Client: The target is a DNA-binding protein from Acinetobacter, possibly just one domain of it.

Its sequence is: MSACLIKVSEFIKRVYGEHEATPPTRQTIVRQCRLGLIPAEQKGKLWYIKWNIYQKQTGDDLVDKVLGS

The starting minibinder, 83 residues in three helices, is: SDEEIRQFPNMSRAEKERLFQRLRAENARLYAEEPRLDVALDAAQEAGDSAEAARLTAAITRIHFQTQENHRKIVVLSALLKQ

This is the structural model for those sequences.
Amino acid sequence: MSACLIKVSEFIKRVYGEHEATPPTRQTIVRQCRLGLIPAEQKGKLWYIKWNIYQKQTGDDLVDKVLGS
Amino acid sequence: SDEEIRQFPNMSRAEKERLFQRLRAENARLYAEEPRLDVALDAAQEAGDSAEAARLTAAITRIHFQTQENHRKIVVLSALLKQ
Repeated sequence: MSACLIKVSEFIKRVYGEHEATPPTRQTIVRQCRLGLIPAEQKGKLWYIKWNIYQKQTGDDLVDKVLGS
Repeated sequence: SDEEIRQFPNMSRAEKERLFQRLRAENARLYAEEPRLDVALDAAQEAGDSAEAARLTAAITRIHFQTQENHRKIVVLSALLKQ
């Protein structure tokens, strides 16, 4: 399955937007991309996160069970 | 940890609220620290100081995984507190 690429700003909104009072900055997420800590690819000077791969890597059956699906 | 999260439904509402706020505050502090580490890492790389660059990369990596674990708990606690 091909990765679904999203912008760093969209990634921050999806992951952190409603849960954390002070989400990480764009620069923080870009650094994580450069260090290989989150699945991403660089297109020119911009970084894009591979959202489907990220969801697989961070998917959490325990969280789903605790919350009752 | 998985064991901690399994116990969240057994916690009182007051306990969940305190943990939720503590984790959010901890992540806010960690995210505020990261820009200084990023600047220092750029400087170490420009200077060719590979030992310092490795130390800073490790620090950034530790923050990443710590904040990720905290965030996981924040999401669960937020949902349980809405119930």

What is the site like?

Consultant: It spans the target's helix-and-loop stretch from Val15 to Thr25, a helical face bearing Thr28, Arg31 and Gln32, and hydrophobic patches around Leu37 and from Leu62 to Leu67. All the structures here are computed, and every effect on binding is a prediction drawn from them, not a measurement.

Client: Each trial alters the template, meaning the best binder so far. The first has L41Y in helix 2 and R72F in helix 3. Leu41 rests against target Arg31, and Arg72 forms a salt bridge with target Asp60. Would these substitutions be worth keeping?

Consultant: No, predicted binding declines. Tyr41 still meets Arg31, while Phe72 trades the salt bridge for target Leu62. Binder Ile5 and Arg6 lose that leucine, so the ring may displace them.

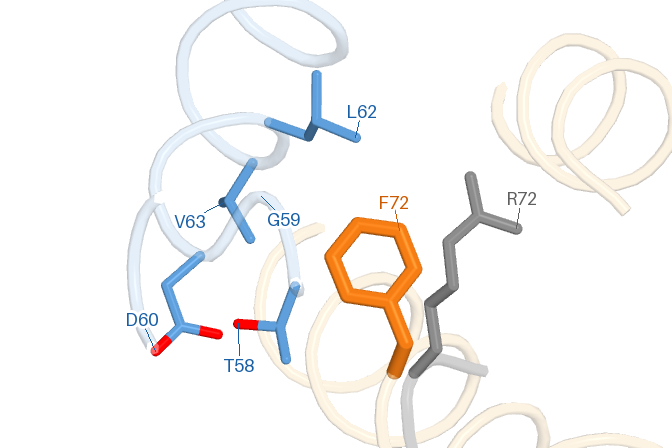
R72F is shown with the old side chain gray, the new one orange, and target residues including Asp60 and Leu62 blue. Here and below, any dashes link polar atoms that lie close in one sampled model; the text follows the consensus of the predictions, so the two can differ.

Client: Asp42 in helix 2 pairs with target Arg31, and Ile74 in helix 3 touches target His19. Does D42Y with I74M weaken or strengthen the association?

Consultant: It weakens it in the model. Met74 adds target Glu20, but Tyr42 has no stable partner, and binder Arg24 and Asp38 each lose a hydrogen bond. Either substitution could be responsible.

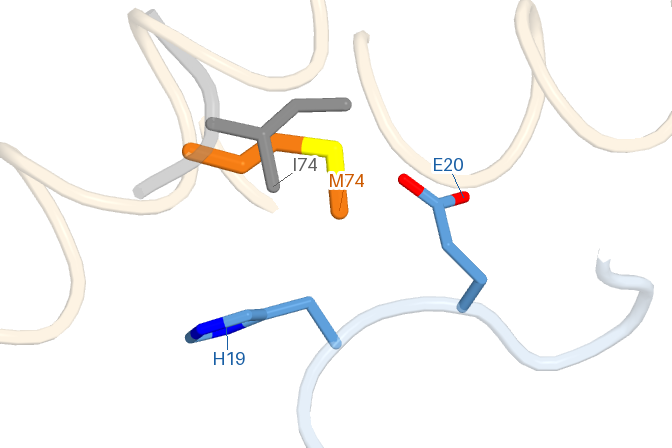
I74M is shown beside target His19 and Glu20.

Client: Would you keep or drop R24F, D38H, H64N and L80V together? In helix 2, Arg24 hydrogen-bonds to the target's His19 backbone and Asp38 pairs with its Arg31. In helix 3, His64 meets target Gln32 and Leu37, and Leu80 meets Leu67.

Consultant: Drop them; predicted binding suffers badly. No reliable bound arrangement emerges, so there are no contacts to explain why.

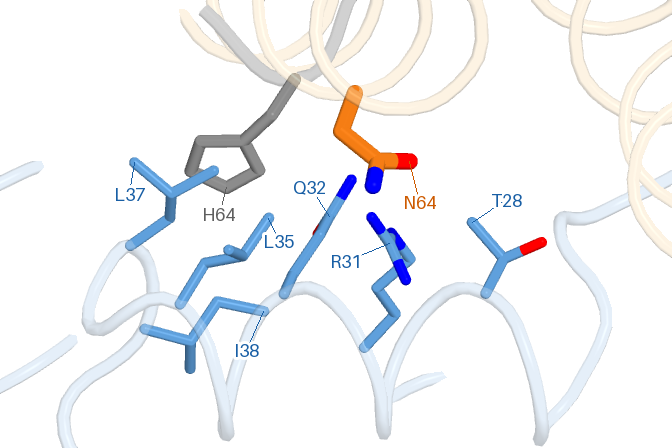
H64N is shown among target residues including Gln32 and Leu37.

Client: Would D2E, E34D, T61I and R72Q be worth adopting? Asp2 in helix 1 touches target Leu62, Glu34 in helix 2 touches target Thr28, Thr61 in helix 3 grazes target Leu37, and Arg72 pairs with Asp60.

Consultant: Not especially; computed binding barely changes. Glu2 and Gln72 lie against Leu62, Asp34 hydrogen-bonds to Thr28, and Ile61 meets Leu37. The gains may offset the lost salt bridge.

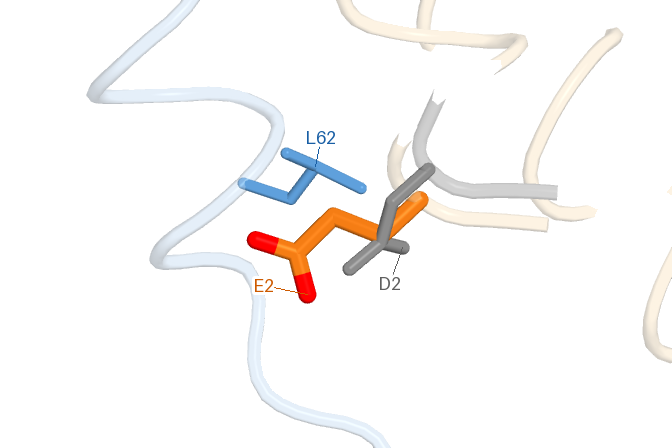
D2E is shown beside target Leu62.

Client: Does D38S with H64W weaken or strengthen binding? Asp38 has its salt bridge to target Arg31, while His64 hydrogen-bonds to target Gln32 and touches Leu37.

Consultant: It strengthens predicted binding, and this becomes the template. Ser38 hydrogen-bonds to Arg31, and Trp64 spreads across target Ile29, Gln32, Leu37 and Ile38. The larger ring probably buries more hydrophobic surface, though the two effects cannot be separated.

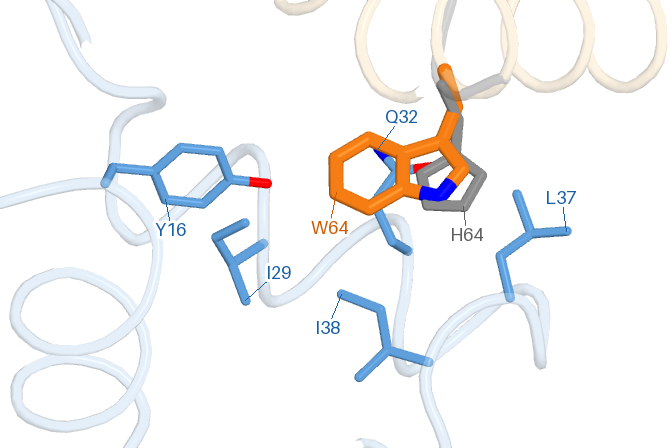
H64W is shown with target Tyr16, Ile29, Gln32, Leu37 and Ile38.

Client: Thr61 now rests on target Leu37, and Ile74 on target His19. Would you keep T61L with I74H?

Consultant: Drop it; modelled binding suffers. Leu61 retains Leu37, and His74 bonds to the His19 backbone and touches target Ala21. Binder Arg24 and Asn27 lose their earlier hydrogen bonds, so the rearrangement may cost more than it gains.

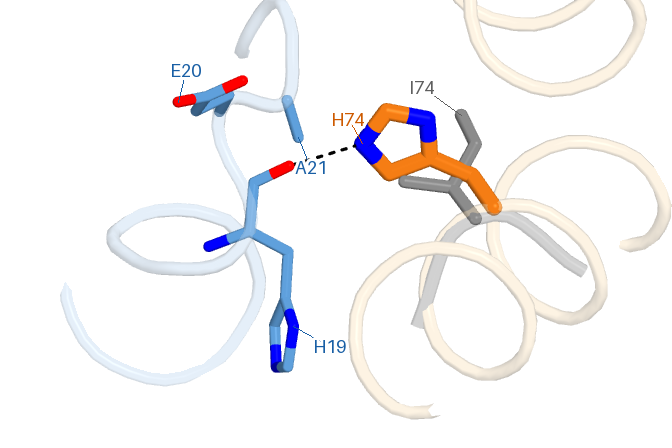
I74H is shown with target His19, Glu20 and Ala21.

Client: Would R24Q and P35V, both in helix 2, be worth keeping? Arg24 bonds to the target's His19 backbone and touches its Ala21, while Pro35 grazes its Thr28.

Consultant: Yes, predicted binding improves, and both enter the template. Gln24 hydrogen-bonds to the backbone of target Glu20 and Thr22, and binder Ser78 picks up the His19 backbone. An amide can both donate and accept hydrogen bonds, which may suit this loop. Val35 still only grazes Thr28, but removing proline could steady the helix.

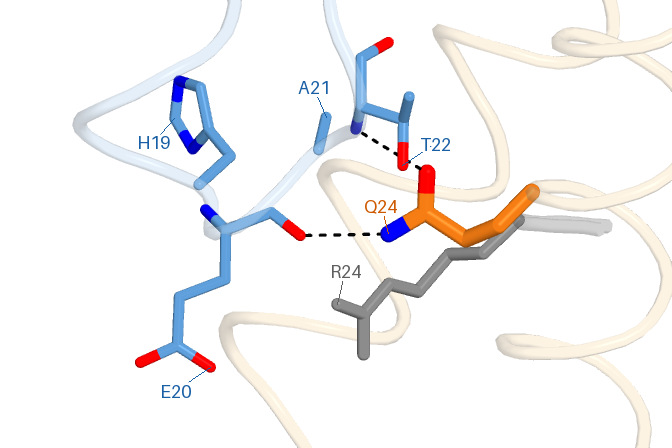
R24Q is shown beside target His19 through Thr22.

Client: Gln24 now holds that loop, and Ile74 touches target Ala21. Does Q24M with I74S weaken or strengthen the association?

Consultant: It is predicted to weaken it. Met24 leans on target Glu20 without the backbone bonds, and Ser74 scarcely reaches His19. Lost bonding and lost packing may both matter.

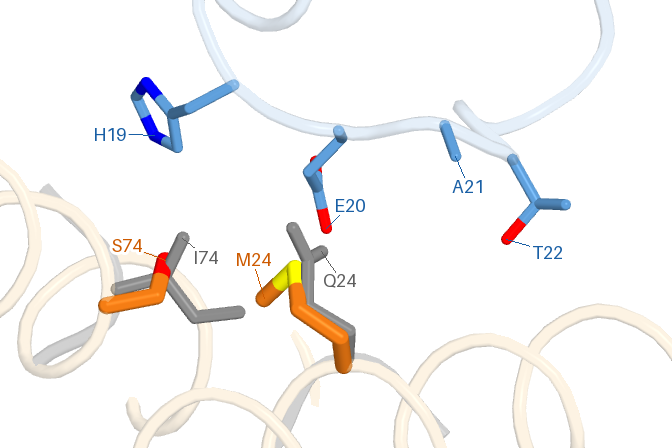
Q24M and I74S are shown with target His19 through Thr22.

Client: Would you keep or drop Q24Y, V35D, H71I and R72K? Gln24 holds the loop, Val35 grazes target Thr28, and Arg72 pairs with target Asp60. His71 in helix 3 bonds to the target's Val15 backbone and touches its Tyr16.

Consultant: Drop them; computed binding falls sharply. Tyr24 bonds to the loop backbone, Asp35 to Thr28, and Lys72 to the target's Thr58 backbone. Ile71 keeps the packing, but its side chain cannot hydrogen-bond. The new bonds apparently fail to replace those lost, including ones from binder Ser78 and Lys82.

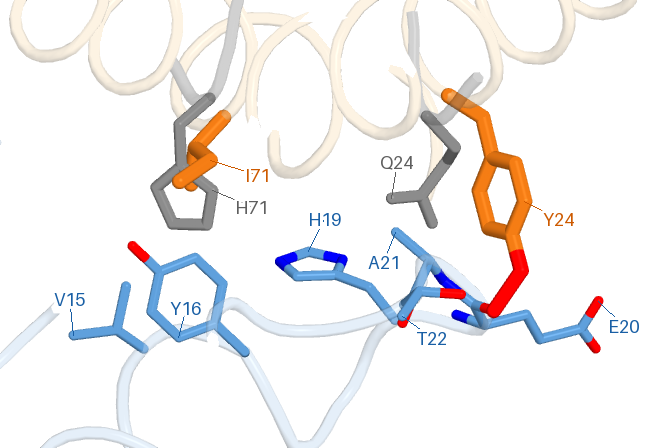
Q24Y and H71I are shown with target Val15, Tyr16 and His19 through Thr22.

Client: Met11 in a binder loop and Phe65 in helix 3 have no lasting target contact in this template. Would M11L with F65R be worth adopting?

Consultant: Not especially; predicted binding hardly moves, probably because neither new side chain engages the target either.

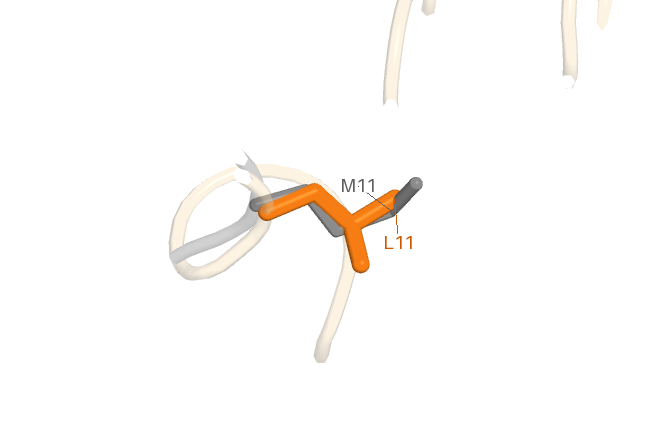
M11L is shown with no target residue near enough to draw.

Client: Do Q24S, S38D, H71G and R72A weaken or strengthen binding? On the target, the old residues meet the loop, Arg31, Val15 with Tyr16, and Asp60, respectively.

Consultant: They weaken it in the model, and the binder shifts. Asp38 pairs with Arg31 and bonds to target Gln27, but Ser24, Gly71 and Ala72 make only glancing contact. They are probably too short to anchor the binder.

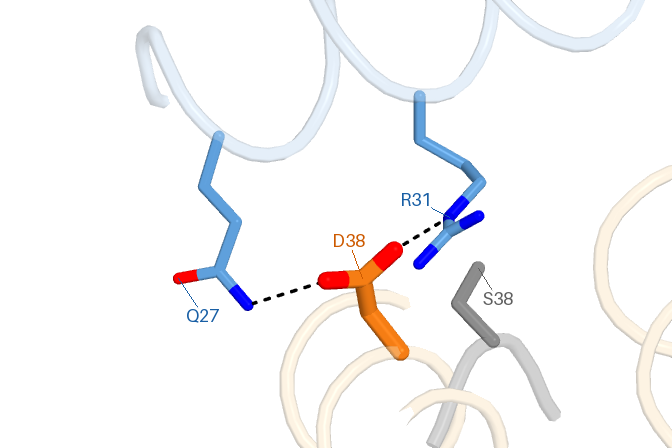
S38D is shown with target Gln27 and Arg31.

Client: In helix 3, Gln68 brushes target Tyr54 and Ala79 sits against target Leu67. Would you keep Q68N with A79V?

Consultant: Either way; predicted binding is about the same, so the template stays. Asn68 has no regular partner, and Val79 meets the same leucine, suggesting little gain from its bulk.

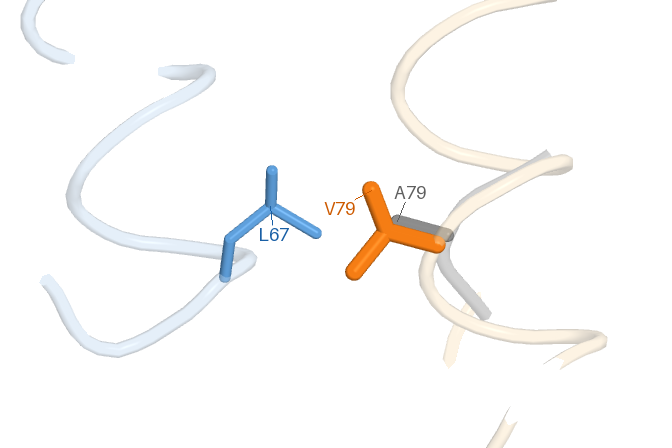
A79V is shown beside target Leu67.

Client: Would R6G with Q24H be worth keeping? Arg6 in helix 1 lies against target Leu62, and Gln24 bonds to target Glu20 and Thr22.

Consultant: No, predicted binding declines steeply. Gly6 loses the contact, and His24 bonds to the target's His19 backbone instead, while binder Ser78 and Lys82 lose their bonds. Glycine may also loosen helix 1.

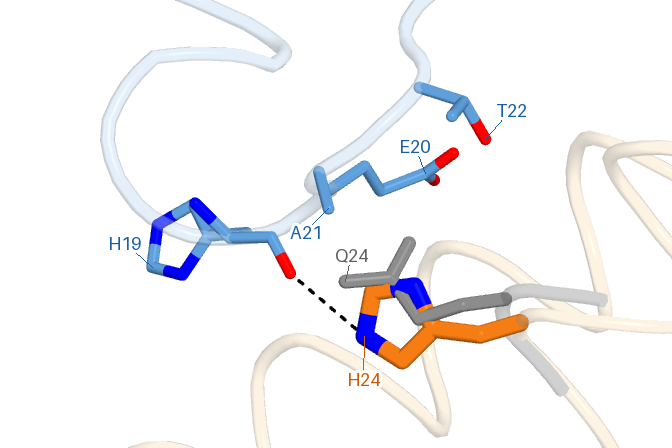
Q24H is shown beside target His19 through Thr22.

Client: Asp42 pairs with target Arg31, and Ala79 touches target Leu67. Does D42E with A79L weaken or strengthen the association?

Consultant: Neither, by the prediction. Glu42 loses the salt bridge, while Leu79 reaches target His19 as well as Leu67. The effects may cancel, or both may be small.

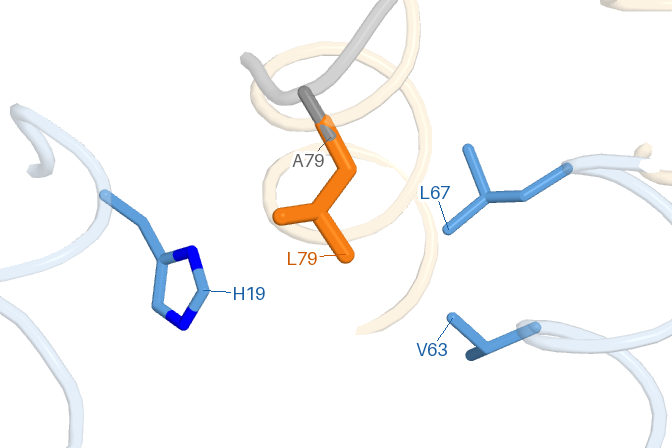
A79L is shown with target His19, Val63 and Leu67.

Client: Would you keep or drop Q24M with R72D? Gln24 holds the target loop, and Arg72 pairs with target Asp60.

Consultant: Drop it; modelled binding suffers greatly. Met24 touches the loop without bonding, and Asp72 meets target Leu62, which binder Asp2 and Arg6 lose. A negative charge near Asp60 plausibly adds to the cost.

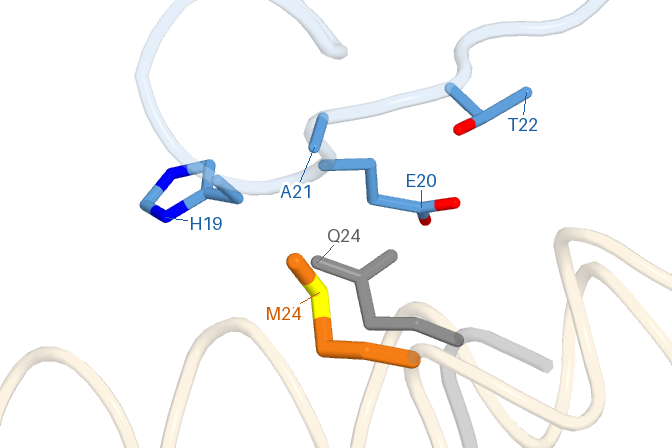
Q24M is shown beside target His19 through Thr22.

Client: Would L30K, Y31F, E34L and L41A, all in helix 2, be worth adopting? Leu30 has no stable contact, Tyr31 lies on target Pro23 and Pro24, Glu34 bonds to target Gln32, and Leu41 grazes target Leu35.

Consultant: Yes, predicted binding improves, giving a new template. Phe31 keeps both prolines, Leu34 settles on target Thr28, Lys30 stays free, and Ala41 brushes target Arg31. Binder Ser38, Thr57 and Ile60 also gain contacts. A more hydrophobic face may seat better, though no single substitution can take the credit.

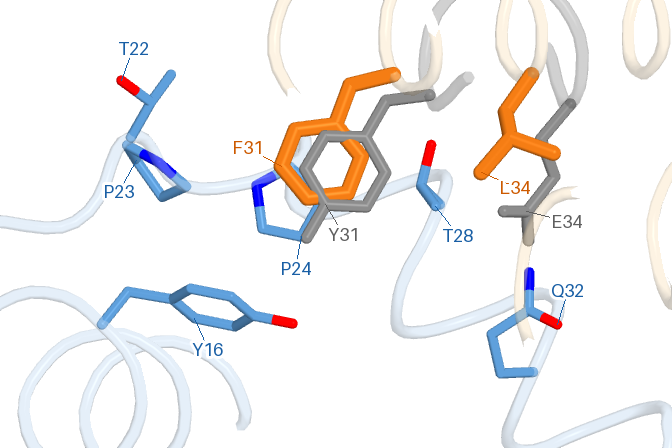
Y31F and E34L are shown with target residues including Pro23, Pro24, Thr28 and Gln32.

Client: Phe31 covers those prolines, and Ser38 hydrogen-bonds to target Arg31. Does F31M with S38R weaken or strengthen binding?

Consultant: It weakens predicted binding severely, leaving no trustworthy placement of the binder. Losing the ring and setting arginine against arginine are plausible causes, but there are no contacts to check.

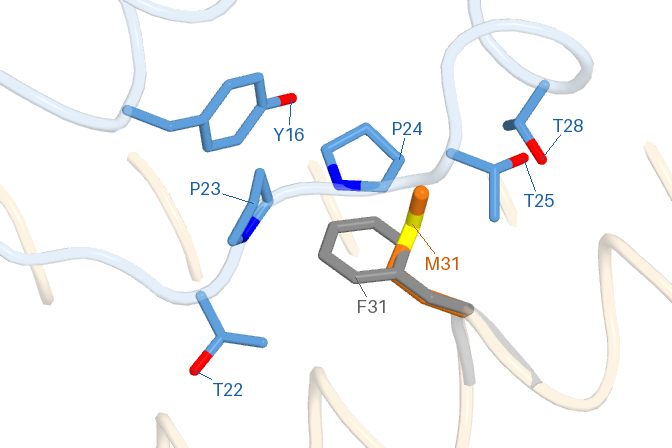
F31M is overlaid on the template's pose near target residues including Pro23 and Pro24.

Client: Would you keep D2T, F31L, V35I and Q83E? Asp2 touches target Leu62, Phe31 covers the prolines, Val35 grazes target Thr25 and Thr28, and the terminal Gln83 brushes target Leu67.

Consultant: Drop them; computed binding suffers. Thr2 and Ile35 behave much as before, and Glu83 loses contact. Leu31 meets target Thr22 and Pro24 but leaves Pro23, hinting that a flat ring fits the prolines better.

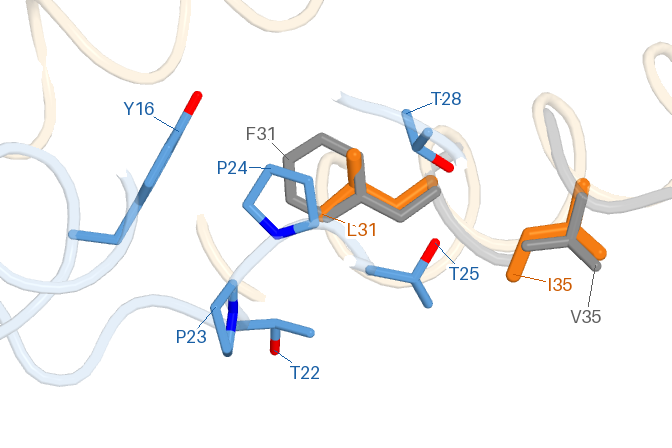
F31L and V35I are shown with target Tyr16, Thr22 through Thr25, and Thr28.

Client: Would I5L, A41V, H71E and V75Y be worth keeping? Ile5 in helix 1 touches target Leu62, Ala41 grazes target Arg31, His71 bonds to target Val15, and Val75 in helix 3 touches target His19.

Consultant: No, predicted binding declines. Leu5 and Val41 keep similar contacts, Glu71 bonds to His19 instead of Val15, and Tyr75 moves to target Val63. Glutamate cannot donate a hydrogen bond to a backbone carbonyl, which may be part of the cause.

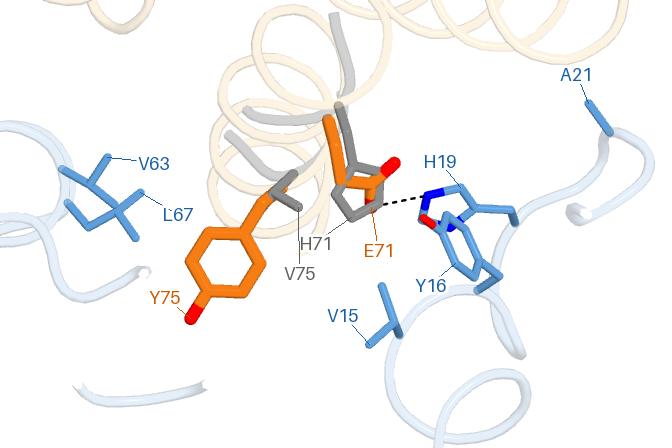
H71E and V75Y are shown with target residues including Val15, Tyr16, His19 and Val63.

Client: Which design is best overall?

Consultant: The template carrying R24Q, L30K, Y31F, E34L, P35V, D38S, L41A and H64W. It is predicted to bind far better than the start, with a confidently modelled interface.

Its sequence is: SDEEIRQFPNMSRAEKERLFQRLQAENARKFAELVRLSVAADAAQEAGDSAEAARLTAAITRIWFQTQENHRKIVVLSALLKQ

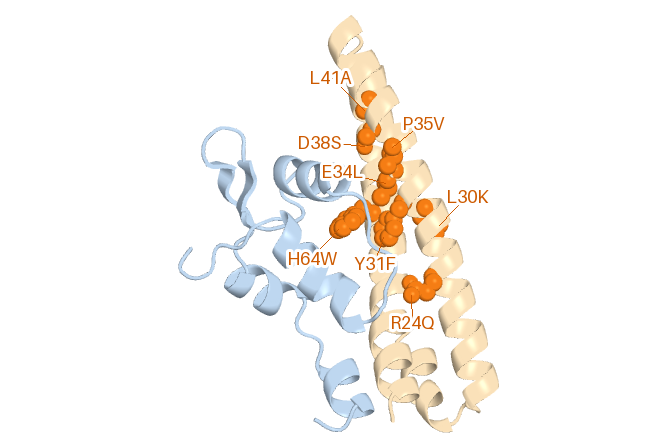
The final complex is shown with the target pale blue, the binder pale orange, and side chains that differ from the start as orange spheres.

Client: What does this target want from a binder?

Consultant: The predictions favor a large aromatic at binder position 64, against target Ile29 and Ile38, an aromatic ring at 31 over the prolines, and leucine at 34 beside target Thr28. They favor glutamine at 24 and histidine at 71 for bonding to the target's backbone, and a small polar serine at 38 facing its Arg31. Helix 1 and the binder's hydrophobic Val76, Ala79 and Leu80 cover the target's Leu62 to Leu67 patch. Arg72 pairs with target Asp60, although one variant with glutamine there holds level.

They disfavor replacing Gln24, His71 or Ile74, losing the ring at 31, putting bulky or positive residues at 38, and placing an acid at 72. Since the substitutions always come in groups, each of these preferences is an inference.